The site on this OmpH family outer membrane protein from Bacteroidota posed a problem of mixed chemistry. Its largely helical surface was rich in glutamine, with exposed methionine, a cluster of hydrophobic side chains and several acidic groups. A binder had to cover the nonpolar parts without leaving the polar ones buried and unpaired.

The target sequence: MKKFFLAAIGLSMLASCQQPAAVENTEKGIRLAYVRIESLQSQYNYFQELVGELQAEEEKIVVELQRRQQELQTNIELYQQEAPKMTARQREANEADLRRVQQNYLQVEQAAQGQMMQRQNDLTVMMREDMNSAIETLKEELNLDFILLYEEGGQIIYANDEYDITERMVRMLNENRENPSEEEATEATEEAADSAVVE

The starting binder, a nanobody of 118 residues: QVQLQESGGGLVQPGGSLRLSCIASGRIYDNYNMGWFRQVPGKERTFVSGIFWSSGSTYYVNSVKGRFTISRDRAKNTVYLQMNSLKPEDTAVYYCAAFDQKLYQFYWGQGTQVTVSS

Predicted starting complex, target first:
């Protein structure tokens, strides 16, 4: 699920692609850049949209679990009111049923929480894949040897602002969603068909 | 910012047991979910078990319930996964994970190999 980046615009980008195949020497030393991961995530519109959708689904799951918990609590309270009038055999049967319902609730709760954490991971994998696609473009455009991840409290204690490519990467990520690559446009057949009709 | 290091993987026969440990260096905040994922080569990582750092509430994928137990020791900044009744399908690289619910960011260990075969 790799995404290609569209060259935003640029008559000069075609000229850049005509350079010889020879590998450029290290005559100028190692070329570095860094990206502020928290700033990147907060400014990437598509990522933020997906976070919002996941949070909305998390809210729906919480509501459903609360409903099931309330039903279980109601059944427990009804049993407690009726238990003094029951035989020992009746109490034993009712308590077994309540334990079965409680175990069922716990299974549903645990499955929902596990599914949520899996989906949170899937979202961060998509983000990483989008970043990797942008990096493939940026490393060629800027002739970079290394791109470092900056996070507060991480291993980078100081970095000059001139090496910070976060805003450029944010623009590329957001533009890629506005101008999808040929592969993404082809896979979005219905959108391509709509565009052909307009044209 | 939290750094995670797993240990305890190895080779075991079906029905055997292993205990994985995950030691964190750096701050584990109360809003973190800690847990374990596993990955078979060529496939994506999948959730195994989790624990809320603050409350200690635990949760599991269905395929490991009753066999695996996650726990934590807040004083040692450590998460454990006790794996009992191991099956060949449990063979994978096991990753410790920390999820920051405020920043929506995962931190991962380097993984520890678990192999279940006769």

Nothing described here was made or assayed, and every structure and binding effect is a prediction. Residues are numbered sequentially along each chain, not by an antibody scheme. Replaced residues always belong to the binder, and the residues they touch to the target. Each variant was compared with the parent sequence, meaning the best design up to that point.

The first variant put valine in place of Tyr59, aspartate in place of Tyr104 and phenylalanine in place of Tyr107. In CDR2, Tyr59 had lain against the target's Gln110, Gln113, Gly114 and Met117. In CDR3, Tyr104 had contacted Val51 and Gln55 and hydrogen-bonded to Glu58, while Tyr107 grazed Glu151. Together the replacements tended to worsen predicted binding. No reliable pose emerged, but losing two interface rings and bringing a carboxylate near the target's Glu58 were plausible costs.

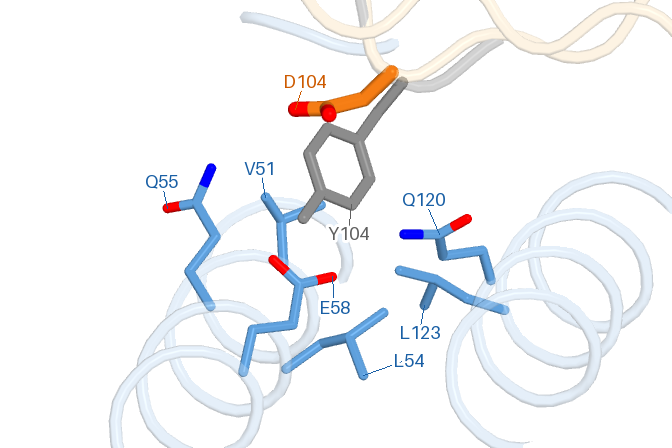
Aspartate in place of Tyr104, laid onto the parent's pose near target Val51, Gln55 and Glu58, with the old side chain gray, the new one orange and target residues blue. Dashes in these pictures mark polar contacts in a single prediction; a bond that most other predictions lack is treated as absent in the text.

Tryptophan was tried in place of Phe106, a CDR3 residue nestled against the target's Met117, Gln120, Asn121 and Thr124. By the model's reckoning, this was a weaker binder than the parent sequence. Its placement was uncertain, and the larger indole may not have fitted a space that suited a phenyl ring.

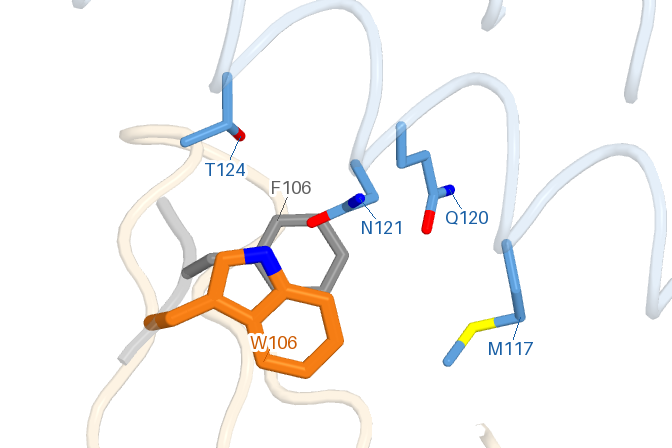
Tryptophan in place of Phe106, with target Met117, Gln120, Asn121 and Thr124.

Isoleucine went in place of Asn33, a CDR1 residue that only brushed the target's Met117. The expected effect on affinity was detrimental. There was no dependable structure to inspect, though a branched hydrocarbon may have suited the polar surroundings of that methionine poorly.

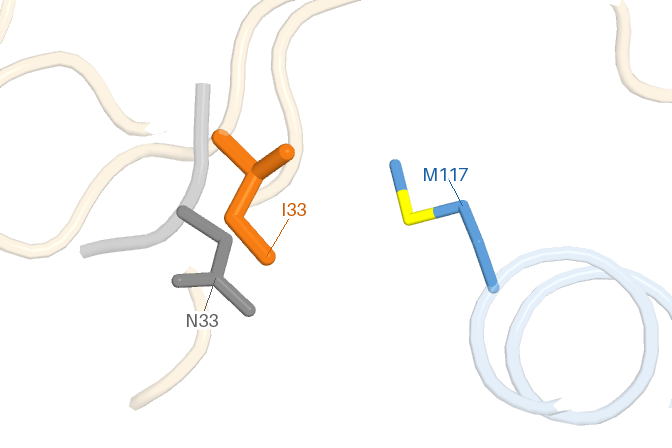
Isoleucine in place of Asn33, beside target Met117.

Another variant combined alanine in place of Tyr59, tyrosine in place of Phe99 and histidine in place of Tyr104. Phe99, in CDR3, had rested on the target's Gln120, and the two tyrosines had their starting contacts around Gly114 and Val51. In the model this looked like a worse binder than the parent sequence, and it found no convincing pose. Alanine removed a broad packing surface and the other replacements added polarity, but their effects could not be separated.

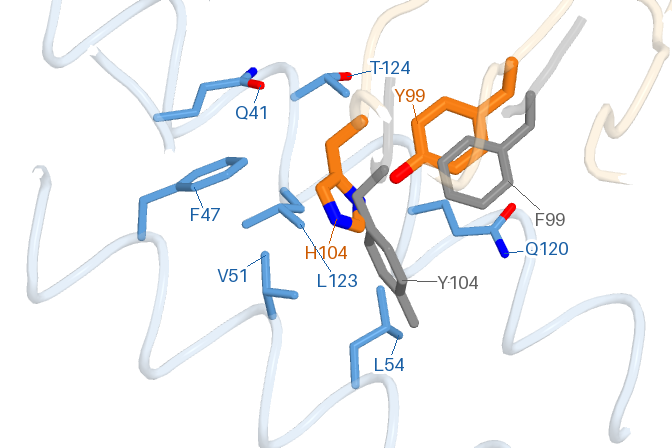
Histidine in place of Tyr104 and tyrosine in place of Phe99, with target residues including Val51, Leu54 and Gln120.

Asparagine in place of Tyr59 was paired with leucine in place of Phe99, changing the rings that met the target's Gln110 to Met117 stretch and its Gln120. So edited, the binder was predicted to bind less strongly. The complex was not modelled with confidence. Flat rings can lie against glutamine amides and over a helix at glycine, which the smaller side chains probably did less well.

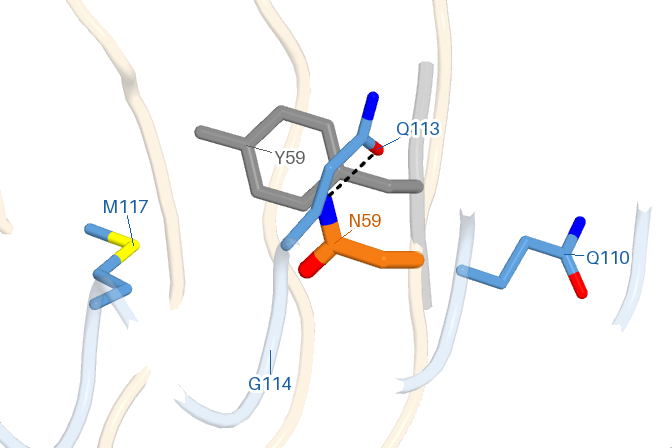
Asparagine in place of Tyr59, with target Gln110, Gln113, Gly114 and Met117.

Next came aspartate in place of Ser55 in CDR2 and lysine in place of Gln101 in CDR3, where neither original residue had a steady target contact. The pair greatly improved predicted binding, and both were carried forward in a new parent sequence. Asp55 still made no steady contact, while Lys101 just reached the target's Glu58. The binder's Lys65, Phe99 and Tyr104 gained packing on Gln110, Met117 and Leu54 respectively, and its Phe37 lost contact with Gln118. Attraction between lysine and glutamate may have helped settle CDR3, although neither replacement was tried alone.

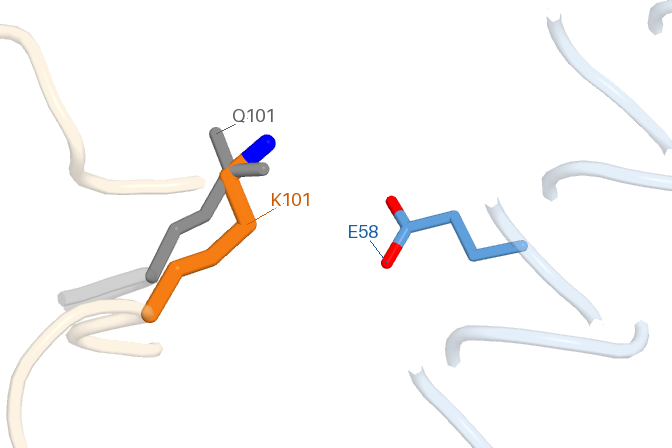
Lysine in place of Gln101, near target Glu58.

Arginine was then put in place of Phe106, which still sat among the target's Met117, Gln120, Asn121 and Thr124. The model judged this a much weaker binder than the parent sequence and could not place it reliably. Those four neighbors offered no negative charge, so arginine probably gave up ring packing without gaining a partner.

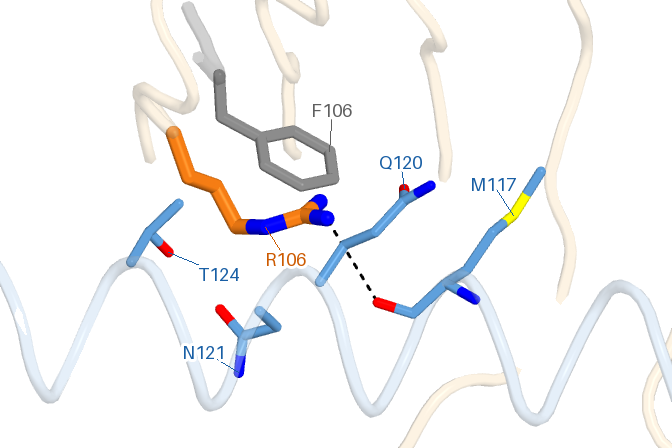
Arginine in place of Phe106, with target Met117, Gln120, Asn121 and Thr124.

Asparagine in place of Lys101 came with histidine in place of Phe106, altering both the light contact with the target's Glu58 and the ring between its Met117 and Thr124. The computed effect on affinity was strongly detrimental, with no trustworthy pose. Losing the positive charge, making the ring smaller and more polar, or both could have been responsible.

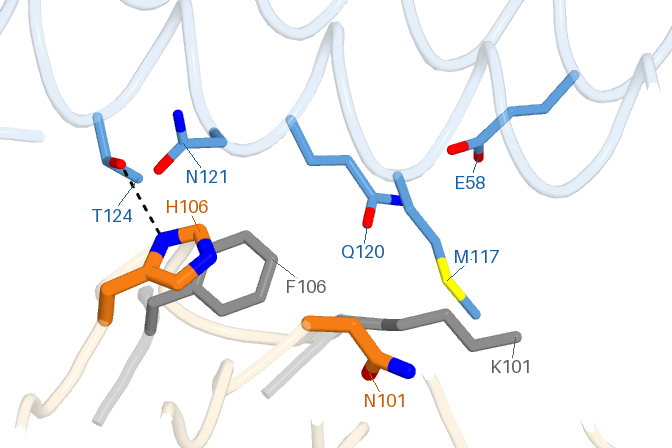
Histidine in place of Phe106 and asparagine in place of Lys101, with target Glu58, Met117, Gln120, Asn121 and Thr124.

One variant carried histidine in place of Thr58, arginine in place of Lys102 and phenylalanine in place of Tyr104. Thr58, in CDR2, had made a backbone hydrogen bond to the target's Gln110, and Lys102, in CDR3, had no steady contact. In this parent, Tyr104 sat against the target's Phe47, Val51, Leu54, Gln120 and Leu123. The variant looked like a better binder in the model and became the parent sequence, with all three replacements kept.

Phe104 held the tyrosine's contacts and added Thr124, whereas His58 only skimmed Gln110 and Arg102 had no steady partner. Contact with the target's Met117 was gained by Tyr59 and lost by Phe99. A ring without a hydroxyl plausibly suited the mostly hydrophobic patch, but the gain belonged to the three replacements together.

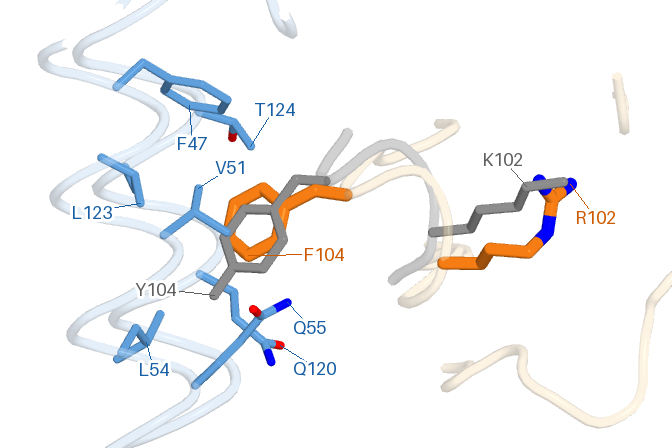
Phenylalanine in place of Tyr104 and arginine in place of Lys102, with target residues including Phe47, Val51, Leu54, Leu123 and Thr124.

Three CDR3 replacements followed: tyrosine in place of Phe99, histidine in place of Leu103 and asparagine in place of Phe106. The old residues had, respectively, rested on the target's Gln120, grazed Gln41 and covered the surface from Met117 to Thr124. With these changes the nanobody was expected to bind far less strongly. No credible pose resulted. Losing Phe106 was a likely contributor, given the single replacements tried there.

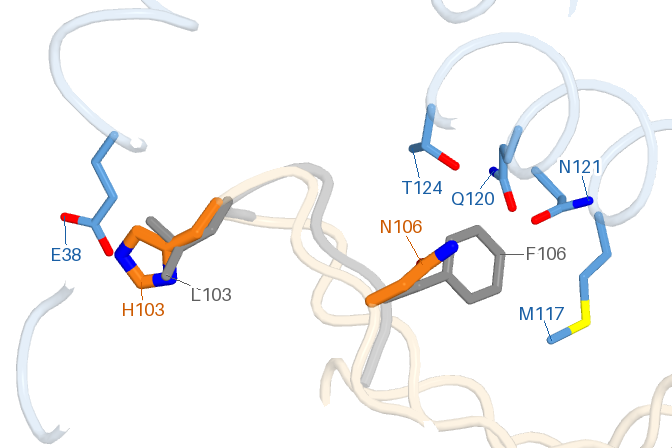
Asparagine in place of Phe106 and histidine in place of Leu103, laid onto the parent's pose with target residues including Glu38, Met117 and Asn121.

Aspartate in place of Gly35 was combined with histidine in place of Phe99 and isoleucine in place of Phe104. Gly35, in CDR1, had lightly touched the target's Met117, Phe99 had met Gln120, and Phe104 had filled the hydrophobic patch. This set sharply worsened predicted binding and left the pose unresolved. A carboxylate crowded against methionine and a smaller side chain in the patch were both possible causes.

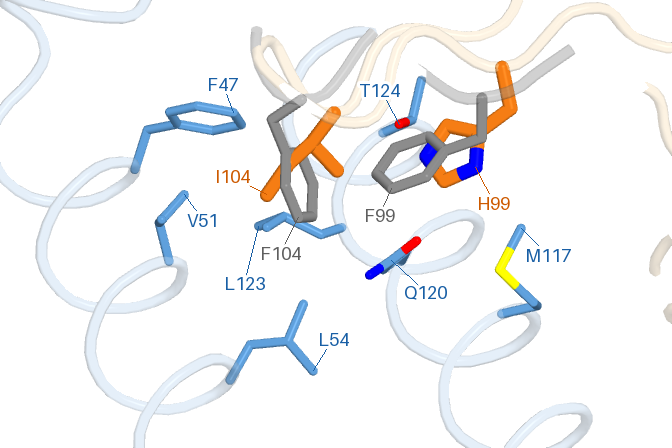
Isoleucine in place of Phe104 and histidine in place of Phe99, with target residues including Phe47, Val51, Leu54 and Gln120.

Leucine in place of Phe52, phenylalanine in place of Tyr59 and tyrosine in place of Lys101 were tried together. Phe52, in CDR2, had leaned on the target's Gln113, Tyr59 had spanned Gln110 to Met117, and Lys101 formed a salt bridge with Glu58 in this parent. The model rated the variant far weaker than the parent sequence and gave it no firm placement. Tyrosine could not supply the lysine's charge, but the ring lost at 52 or the hydroxyl lost at 59 may also have mattered.

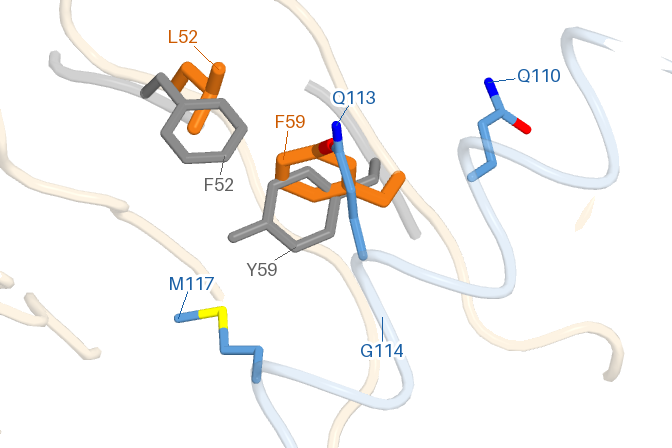
Phenylalanine in place of Tyr59 and leucine in place of Phe52, with target Gln110, Gln113, Gly114 and Met117.

Leucine was put in place of both Asn33, which now pressed against the target's Met117, and His58, which skimmed Gln110. The predicted effect on affinity was severely detrimental. Without a reliable pose the cause stayed open, though the result agreed with the isoleucine variant in suggesting that hydrocarbon alone did not suit position 33.

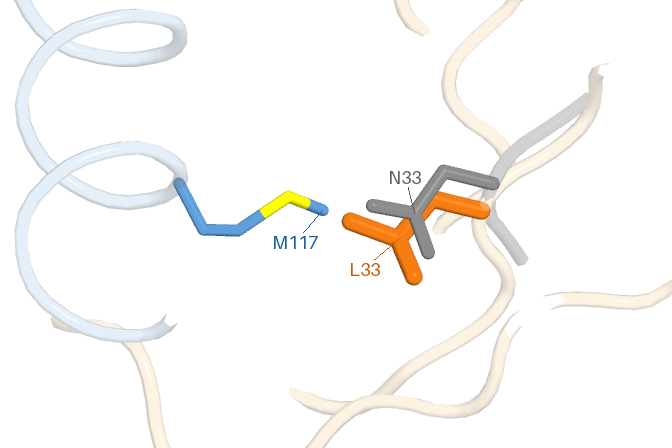
Leucine in place of Asn33, beside target Met117.

Serine in place of Gly35 came with methionine in place of Phe52 and phenylalanine in place of Leu103. The originals had brushed the target's Met117, leaned on Gln113 and grazed Gln41, respectively. Computationally, this looked like a much worse binder than the parent sequence. Ser35 and Phe103 kept the same faint contacts, but Met52 had no steady partner and Tyr59 lost the target's Met117. Weakened CDR2 packing was a reasonable explanation, though no variant isolated it.

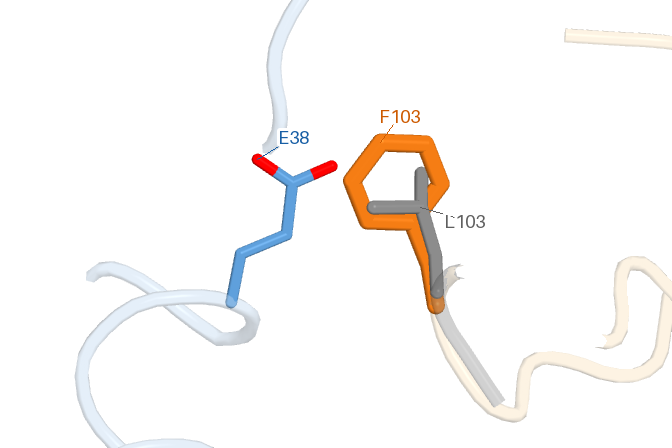
Phenylalanine in place of Leu103, near target Glu38.

Lysine was tried alone in place of Asn33, which lay against the target's Met117. With this replacement the binder was predicted to bind more strongly, and it was kept. Lys33 preserved the packing on Met117 and added a salt bridge to Glu58 and a hydrogen bond to Gln120. Its long chain apparently supplied nonpolar contact while delivering a charged tip to polar partners, which neither isoleucine nor leucine could do.

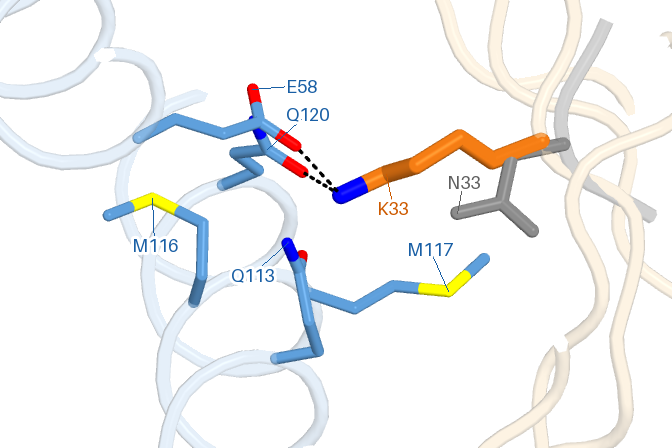
Lysine in place of Asn33, with target Glu58, Gln113, Met116, Met117 and Gln120.

That variant was the best overall, with a confidently modelled interface and far better predicted binding than the starting nanobody. It carried Lys33, Asp55, His58, Lys101, Arg102 and Phe104.

Its sequence: QVQLQESGGGLVQPGGSLRLSCIASGRIYDNYKMGWFRQVPGKERTFVSGIFWSDGSHYYVNSVKGRFTISRDRAKNTVYLQMNSLKPEDTAVYYCAAFDKRLFQFYWGQGTQVTVSS

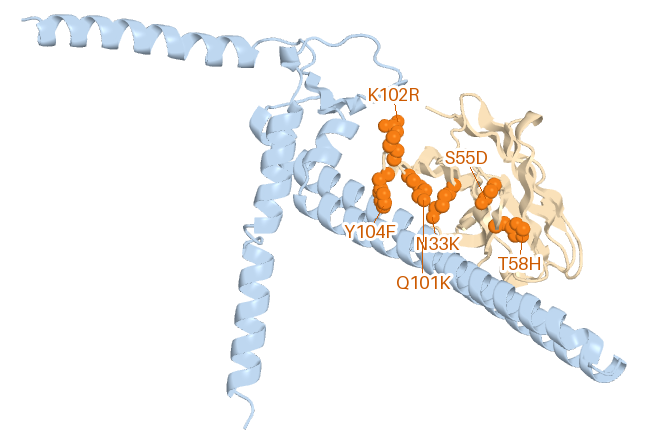
The final complex, with the target pale blue, the binder pale orange and side chains that differ from the start as orange spheres.

For this target, the predictions favored aromatic packing along the helical surface, joined by positive charge directed at the target's Glu58 from the binder's Lys33 and Lys101. They favored phenylalanine at binder position 106, over the target's Met117, Gln120, Asn121 and Thr124, and at 104, against its Phe47, Val51 and Leu123. The binder's Phe52, Tyr59 and Phe99 were best left on the glutamine-rich surface, although they were only ever changed alongside other residues. Framework Phe37, Phe47 and Trp108 of the binder completed the packing from the target's Gly114 to Asn121 and were never varied.

The predictions most clearly disfavored a bulkier or charged side chain at 106 and a purely aliphatic one at 33. With less certainty, they also argued against shrinking the interface rings, replacing Gly35 or removing the positive charge at 101.